Designing a minibinder against RuvC

Start with an arginine. It sits on a strand of our target, beside a patch of hydrophobic side chains, and it offers a binder both a long flank to lie against and a charged tip for hydrogen bonds. The target is RuvC, the bacterial crossover junction endodeoxyribonuclease, which cuts Holliday junctions in DNA.

Here is the target: MCWLGLDPGSRKAGYAVLEMGNDGRPRYRECGLITASGDQLALRLLEIGRGLQEVLDEYRPVAAAVEDIFTAKNSHSALVLGQARGMALFVLASSGVEVVTYTPGHVKKAITGQGRAAKQQVRRNMMHLLHLQSEPAEDAADALALAFCHAMHARRGGVS

And here is the starting binder, 89 residues long: RFDYLEPQEEPKVGPEVNTPVGKELAAIFDKIYEESGGENLAALYFKQTLRYSPKSVTPEDQEFMKQFLRDQGVSVDALERFFEEHVNQ

Computed backbone of the complex, before any changes:
Amino acid sequence: MCWLGLDPGSRKAGYAVLEMGNDGRPRYRECGLITASGDQLALRLLEIGRGLQEVLDEYRPVAAAVEDIFTAKNSHSALVLGQARGMALFVLASSGVEVVTYTPGHVKKAITGQGRAAKQQVRRNMMHLLHLQSEPAEDAADALALAFCHAMHARRGGVS
Amino acid sequence: RFDYLEPQEEPKVGPEVNTPVGKELAAIFDKIYEESGGENLAALYFKQTLRYSPKSVTPEDQEFMKQFLRDQGVSVDALERFFEEHVNQ
């Protein structure tokens, strides 16, 4: 049983896979970045979507955790993030993977106990919780935190 | 294209630590979780680590867990006794 965390982007998408351990703790399996380059957004999103599909085919996660976006900004970068997120949701749904969302504050509180924790603190906490050998890249750490949050919630809902 | 971290070795899962200090710590982490409205999931994860895999806890992890408790406004005395009894042997 695997859970996916995903931090979408048009040039980099952070991803993380956790697996249920024999002791009932979610355990680290893989994390990394799916990258794309080039001038055309549509082709970058296609490349990232194909990389995401490869992760789904390998691990067949029961659900994917994605950050919930509550922005009122209409900047170009916010729109591009929304386009990348929409692509990711399409790929997940097409593969039958349940999508769950968490706000940044929810994830920070889950990992550190503080809803306003800095991203660096979240990265360090993920290292110590999962006993990682080195600090993950920022986008991969965000994906790890999302996967951790949902895997722990799912364990609560399915286990007495 | 992927950048990976190497897979970690799975910690050895041993018998449940249910000594007096172990039970005291479990109650401390449960209280942190409950007072957070069920949102502080790290508290449950650390409880489970100490309960079943205390020997996997490195000196760096020990200092981190102490700071985690301090950040919650919780005394580290029970945690220090736990480390002395079950980790630092």

That arginine is target R25. The binder's second helix runs past it and across target A110, L129, F148 and M152, while its third helix lies near target T112 and H128. Its extended N-terminal stretch follows the strand bearing target R27 and Y28.

All the structures are computed, and each verdict on binding comes from a predicted score for the interface, with nothing measured. A script picks the substitutions, and we compare each candidate with the current lead, which at first is the starting binder.

1. We begin with L44V, in the binder's second helix, where the leucine only grazes target M152. Computed binding goes down. The valine does rest against M152, but binder A42 loses touch with target L129, and other small contacts come and go. Valine branches close to the backbone and favors helices less than leucine does, which may be the cost. We keep the leucine.

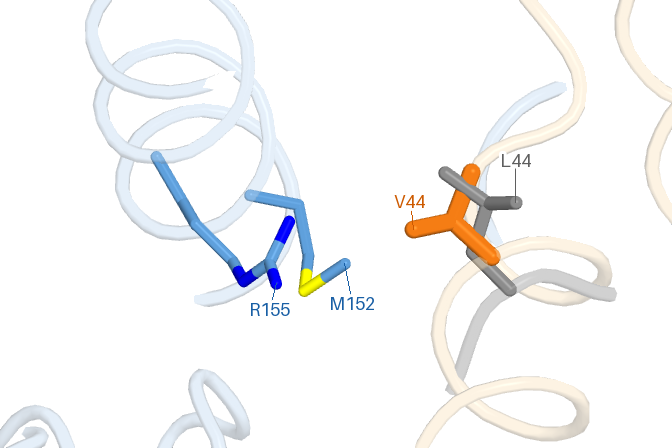
L44V beside target M152 and R155, with the old side chain in gray, the new one in orange and target residues in blue. Each close-up shows one of several predicted models, with close polar atoms joined by dashes; only those that persist from model to model count as bonds in the text.

2. F2H/E39L changes two binder loops. F2 brushes target L33, while E39 forms a salt bridge with target K109 and a backbone hydrogen bond with target A110. The result is a large predicted loss, and the complex cannot be placed with confidence. Making an aromatic ring more polar or making a charged loop residue greasy could each do harm, but we cannot divide the blame.

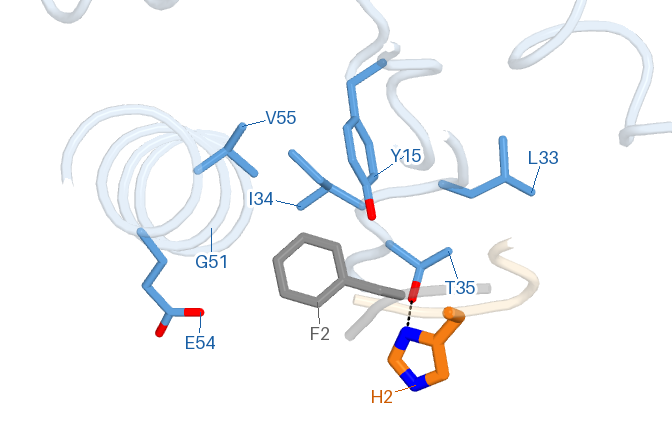
F2H, with target Y15, L33, I34, T35 and V55 among the residues drawn.

3. Now consider L41Y, at the start of the second helix. The binder's leucine lies against target A110, C149, M152 and H153, and its backbone hydrogen-bonds to A110. Computed binding stays about level. Tyrosine preserves all of that and adds a hydrogen bond to H153, while neighboring binder G38 loses its bond to target R156. There seems to be room for a ring, with no net reward for it, so the current lead stands.

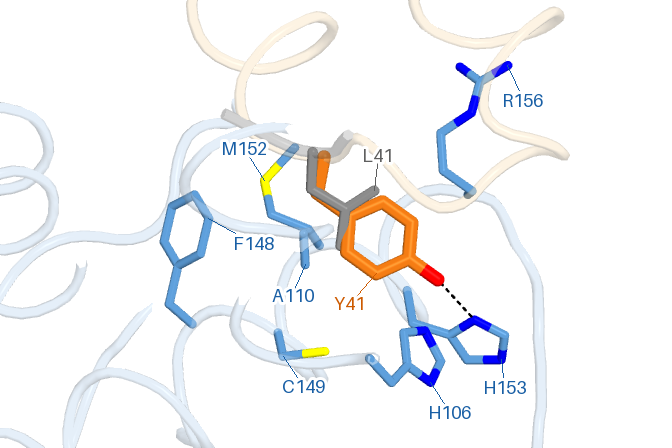
L41Y among target A110, F148, C149, M152 and H153.

4. In E39K/Q48R, the binder gives up the glutamate paired with target K109 and a second-helix glutamine that leans on target R25. This candidate is superior by the score and becomes the current lead. K39 still touches K109, without the salt bridge or the backbone bond to target A110. R48 reaches along target G24, R25, R155 and V159 and hydrogen-bonds to the G24 backbone. That reach may outweigh the like charge of nearby R155, though the pair leaves the credit unassigned. Notice that a design can advance while losing a salt bridge.

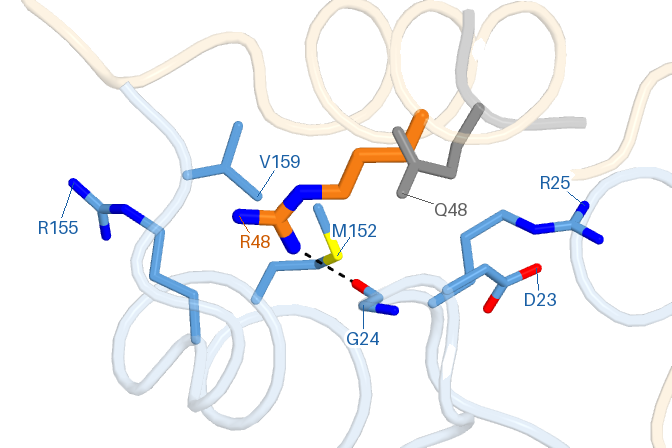
Q48R near target G24, R25, R155 and V159.

5. Y45D takes us to the middle of the second helix. The binder's tyrosine lies among target R25, P26, L129, F148 and M152, with hydrogen bonds to R25 and the L129 backbone. The predicted effect is negative. Aspartate makes a salt bridge with R25 and still touches L129 and F148, but loses P26, M152 and the backbone bond. An ion pair is probably poor payment for a ring that covers a largely hydrophobic surface, and the tyrosine stays.

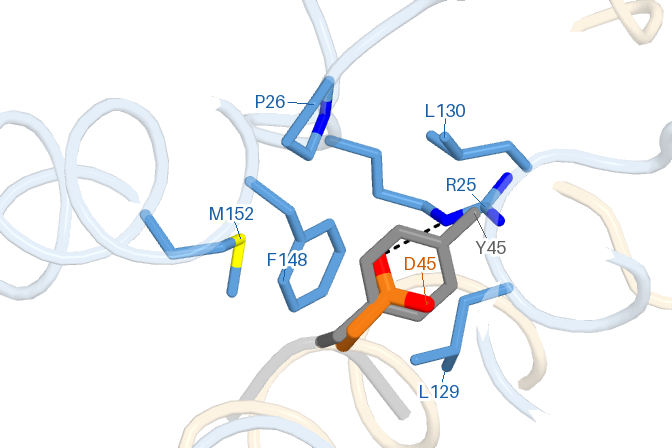
Y45D with target R25, P26, L129, L130, F148 and M152.

6. Near the binder's N-terminus, D3P replaces an aspartate that scarcely reaches target C31. The prediction is essentially unchanged. Proline settles against target E30, and binder Y4 picks up target C31, P136 and the backbone of A137. These added contacts apparently count for little, and the substitution is not carried forward.

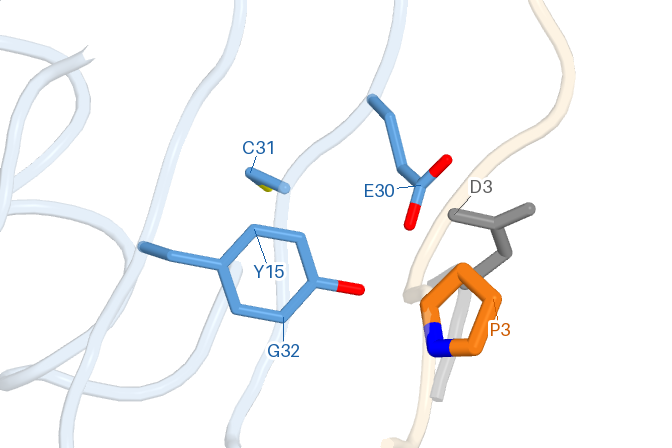
D3P beside target Y15, E30, C31 and G32.

7. Next comes R48Q/S53R. Binder R48 holds the backbone of target G24, and S53, in the loop after the second helix, hydrogen-bonds to target D23. Computed binding goes down sharply, leaving no trustworthy model of the complex. You might expect a new arginine to suit D23, but it could also crowd target R25 and R27, just as the bond from position 48 is put at risk. Either substitution could be responsible.

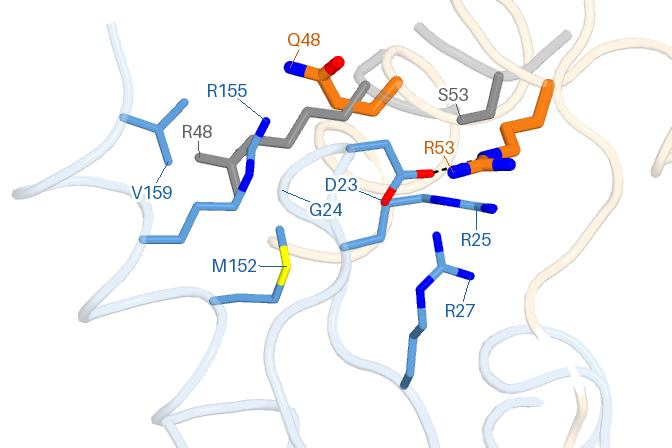
R48Q and S53R around target D23, G24, R25, R27 and R155.

8. N40K/Y45W combines a loop position with a helix position. Binder N40 skims target K109, A110 and G113, while Y45 occupies the patch between target R25 and F148. The candidate is far inferior by the score, and its placement is uncertain. Tryptophan may be too bulky for the tyrosine's place, or the added lysine may sit badly near K109. We cannot tell which from the pair.

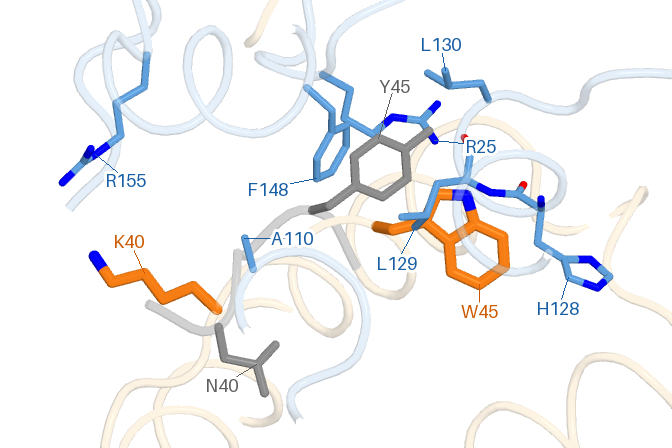
Y45W and N40K laid onto the earlier design's pose, with target R25, A110, L129, L130 and F148.

9. With F46Q we change a second-helix phenylalanine that rests on target L129. The predicted effect is strongly negative, and no reliable binding arrangement emerges. Since this is a lone substitution, position 46 clearly matters. A polar amide is presumably a poor partner for leucine, and it may also weaken the packing between the binder's own helices.

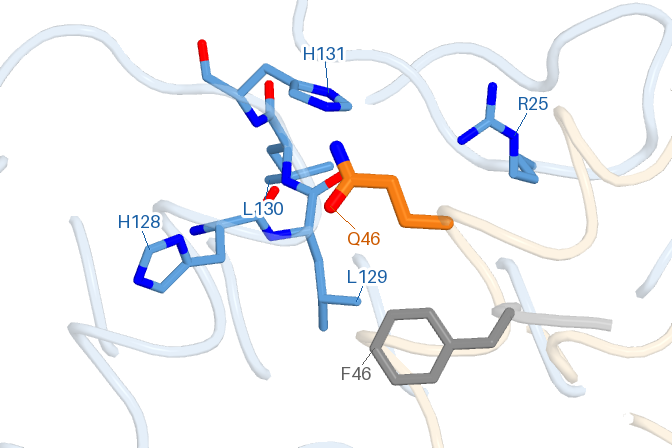
F46Q laid onto the earlier design's pose, near target R25, H128, L129, L130 and H131.

10. L41A/R48Q shortens two side chains of the binder's second helix, the leucine against target C149, M152 and H153 and the arginine along target G24 and R25. We get a large predicted loss, with no dependable complex to inspect. R48Q is common to this candidate and candidate 7, which casts suspicion on it, although neither tests it alone. The current lead stays.

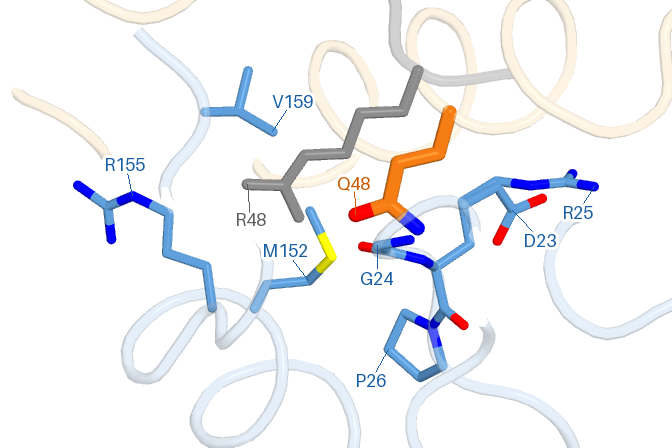
R48Q laid onto the earlier design's pose, with target G24, R25, P26, R155 and V159.

11. S36K lies in the binder's first helix, where the serine makes only glancing contact with target K109. Computed binding goes down. The new lysine lies against K109 and hydrogen-bonds to it through its backbone, so there is more contact than before. Repulsion is a plausible explanation, since this adds positive charge where binder K39 already meets K109.

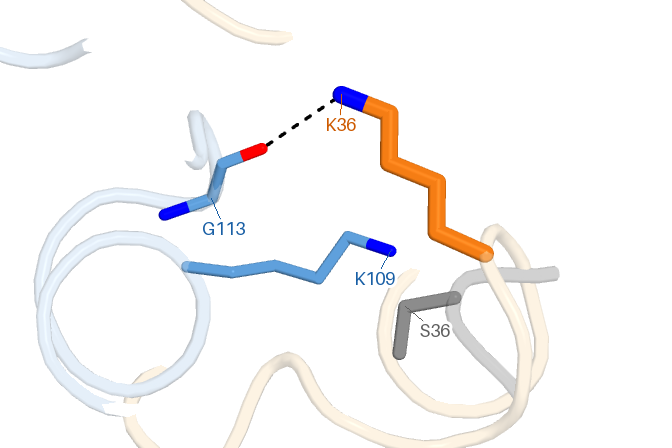
S36K next to target K109 and G113.

12. Take E10A/A42P. Binder E10, in the extended stretch, forms a salt bridge with target R27 and a hydrogen bond to the backbone of target N22. Binder A42, early in the second helix, touches target I111 and bonds backbone to backbone with target A110. By the score, the pair is far inferior. A10 still touches R27 and P42 still touches I111, but all those polar links are gone. Proline has no amide hydrogen to donate, which would explain the missing bond to A110, though the changes at position 10 may matter as well.

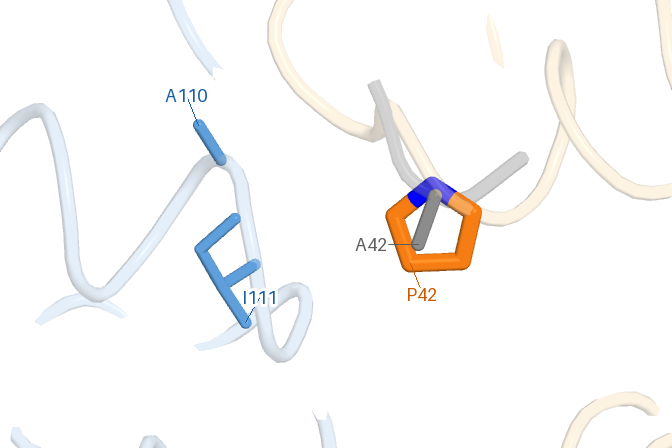
A42P against target A110 and I111.

13. Here is L41A by itself, trimming the binder leucine that spans target A110, C149, M152 and H153. It brings a predicted gain, and we have a new current lead. Alanine keeps the backbone bond to A110 and its contact with A110 and M152. It gives up C149 and H153, while the backbone of binder G38 now bonds to H153 and binder K39 reaches target H106. Leucine and tyrosine score alike here, so bulk seems unnecessary, and a small residue may let the preceding loop settle better. The loss in candidate 10 now points more firmly to R48Q, alone or in combination.

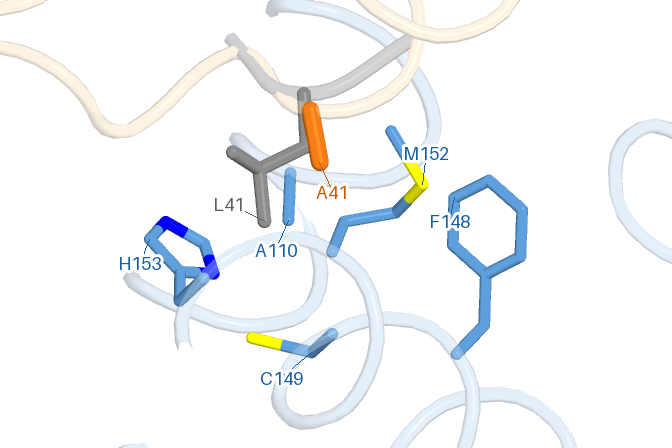
L41A with target A110, F148, C149, M152 and H153.

14. A42S/F46L alters positions one turn apart in the second helix: the binder alanine at target A110 and I111, and the phenylalanine on target L129. The predicted effect is about neutral. Serine adds hydrogen bonds to the backbones of A110 and I111, leucine stays on L129, and binder G38 loses its bond to target H153. Both substitutions could be harmless, or they could cancel. The pair is not adopted.

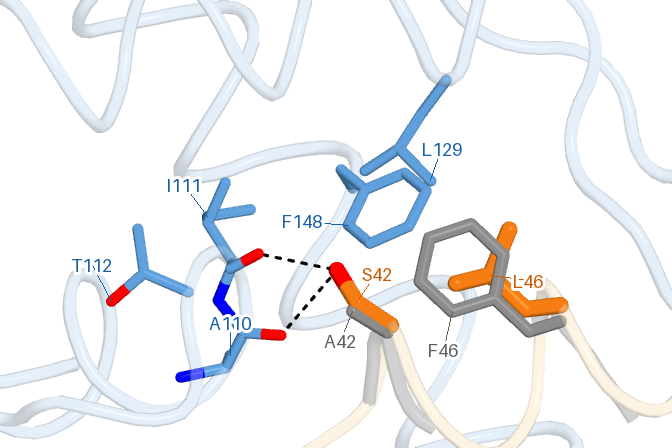
A42S and F46L near target A110, I111, T112, L129 and F148.

15. F46L alone replaces the binder's ring on target L129 and leaves A42 in place. Computed binding goes up, making this the current lead. Leucine touches the same partner and nothing else shifts, so the contacts do not explain the gain. Set beside F46Q, it suggests that the position needs a hydrophobic side chain, with leucine perhaps the easier fit. It also implies that A42S offsets the benefit in candidate 14, despite its extra hydrogen bonds.

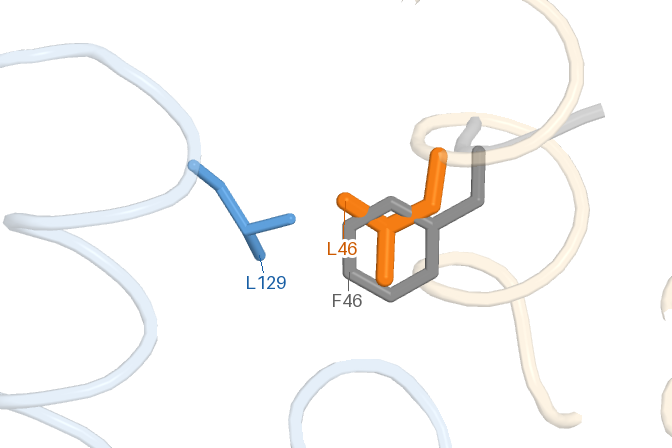
F46L against target L129.

16. N40Y/R48W brings aromatic rings to two binder positions. The loop asparagine hardly meets target K109, A110 and G113, and the arginine lies along target G24 and R25, bonded to the G24 backbone. This is a predicted loss. Y40 covers target I111, T112 and G113 and bonds to the T112 backbone, while W48 lies against target R25, M152 and R155. But the bond to G24 disappears, as does the one from binder G38 to target H153. Those links may be worth more than the added surface, though neither ring is tested separately. Both are dropped.

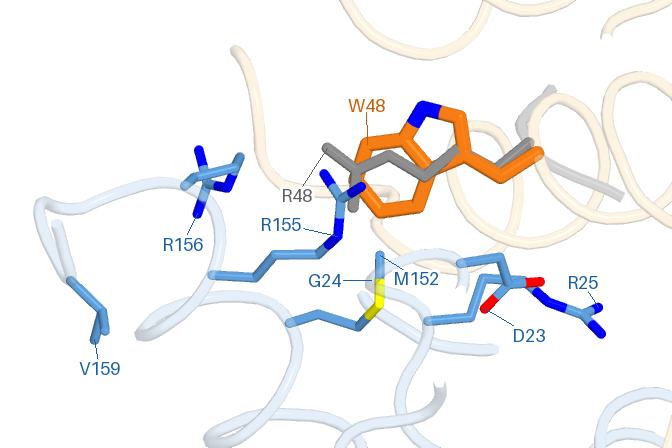
R48W among target G24, R25, M152, R155 and V159.

17. P11E changes a proline in the binder's extended stretch that only just reaches target R25. The score shows no real change. Glutamate forms salt bridges with target R25 and R27, and binder Q8 comes to rest on target Y28. Competition from water, or the flexibility gained by removing proline, may absorb the benefit of those ion pairs. The current lead keeps its proline.

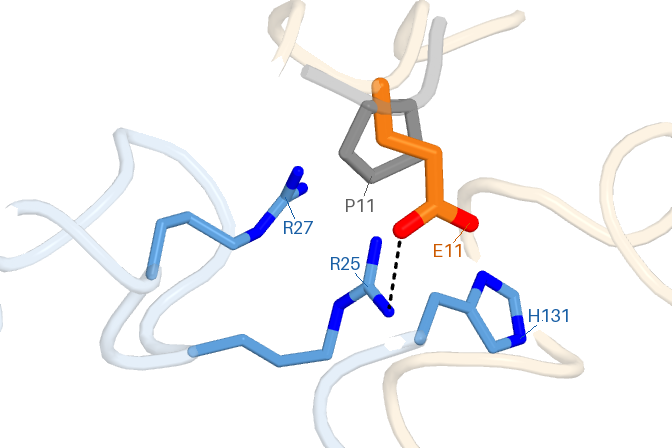
P11E with target R25, R27 and H131.

The best design overall is therefore candidate 15, carrying E39K/L41A/F46L/Q48R. It shows a large predicted gain over the starting binder, and its interface is modelled with confidence.

Here is its sequence: RFDYLEPQEEPKVGPEVNTPVGKELAAIFDKIYEESGGKNAAALYLKRTLRYSPKSVTPEDQEFMKQFLRDQGVSVDALERFFEEHVNQ

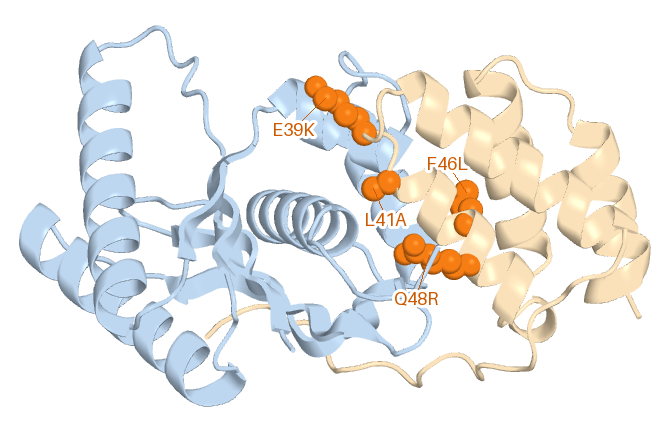
The whole final complex, with the target in pale blue, the binder in pale orange and side chains that differ from the start as orange spheres.

So what does RuvC want from a binder? The predictions favor an interface built on the second helix. At its start, they favor alanine at binder positions 41 and 42, with backbone hydrogen bonds to target A110. In its middle, they favor tyrosine at 45, covering the patch from target R25 to F148 and M152, and a hydrophobic residue at 46 against target L129, with leucine the best of those tried. Arginine at 48, bonded to the backbone of target G24, is favored too, although it only ever changes alongside another substitution. In support, binder F2 and L5 follow the target strands, E10 pairs with target R27, and F64 and F68 lie near target H128 and T112.

The predictions argue against aspartate at binder position 45, glutamine at 46, valine at 44 and lysine at 36. Less certainly, because the evidence comes from pairs, they discourage proline at 42 and tryptophan at 45 or 48. New salt bridges to target R25 bring no predicted gain in these candidates. The better prospect appears to be a well-fitted hydrophobic surface, held in place by hydrogen bonds to the target's backbone.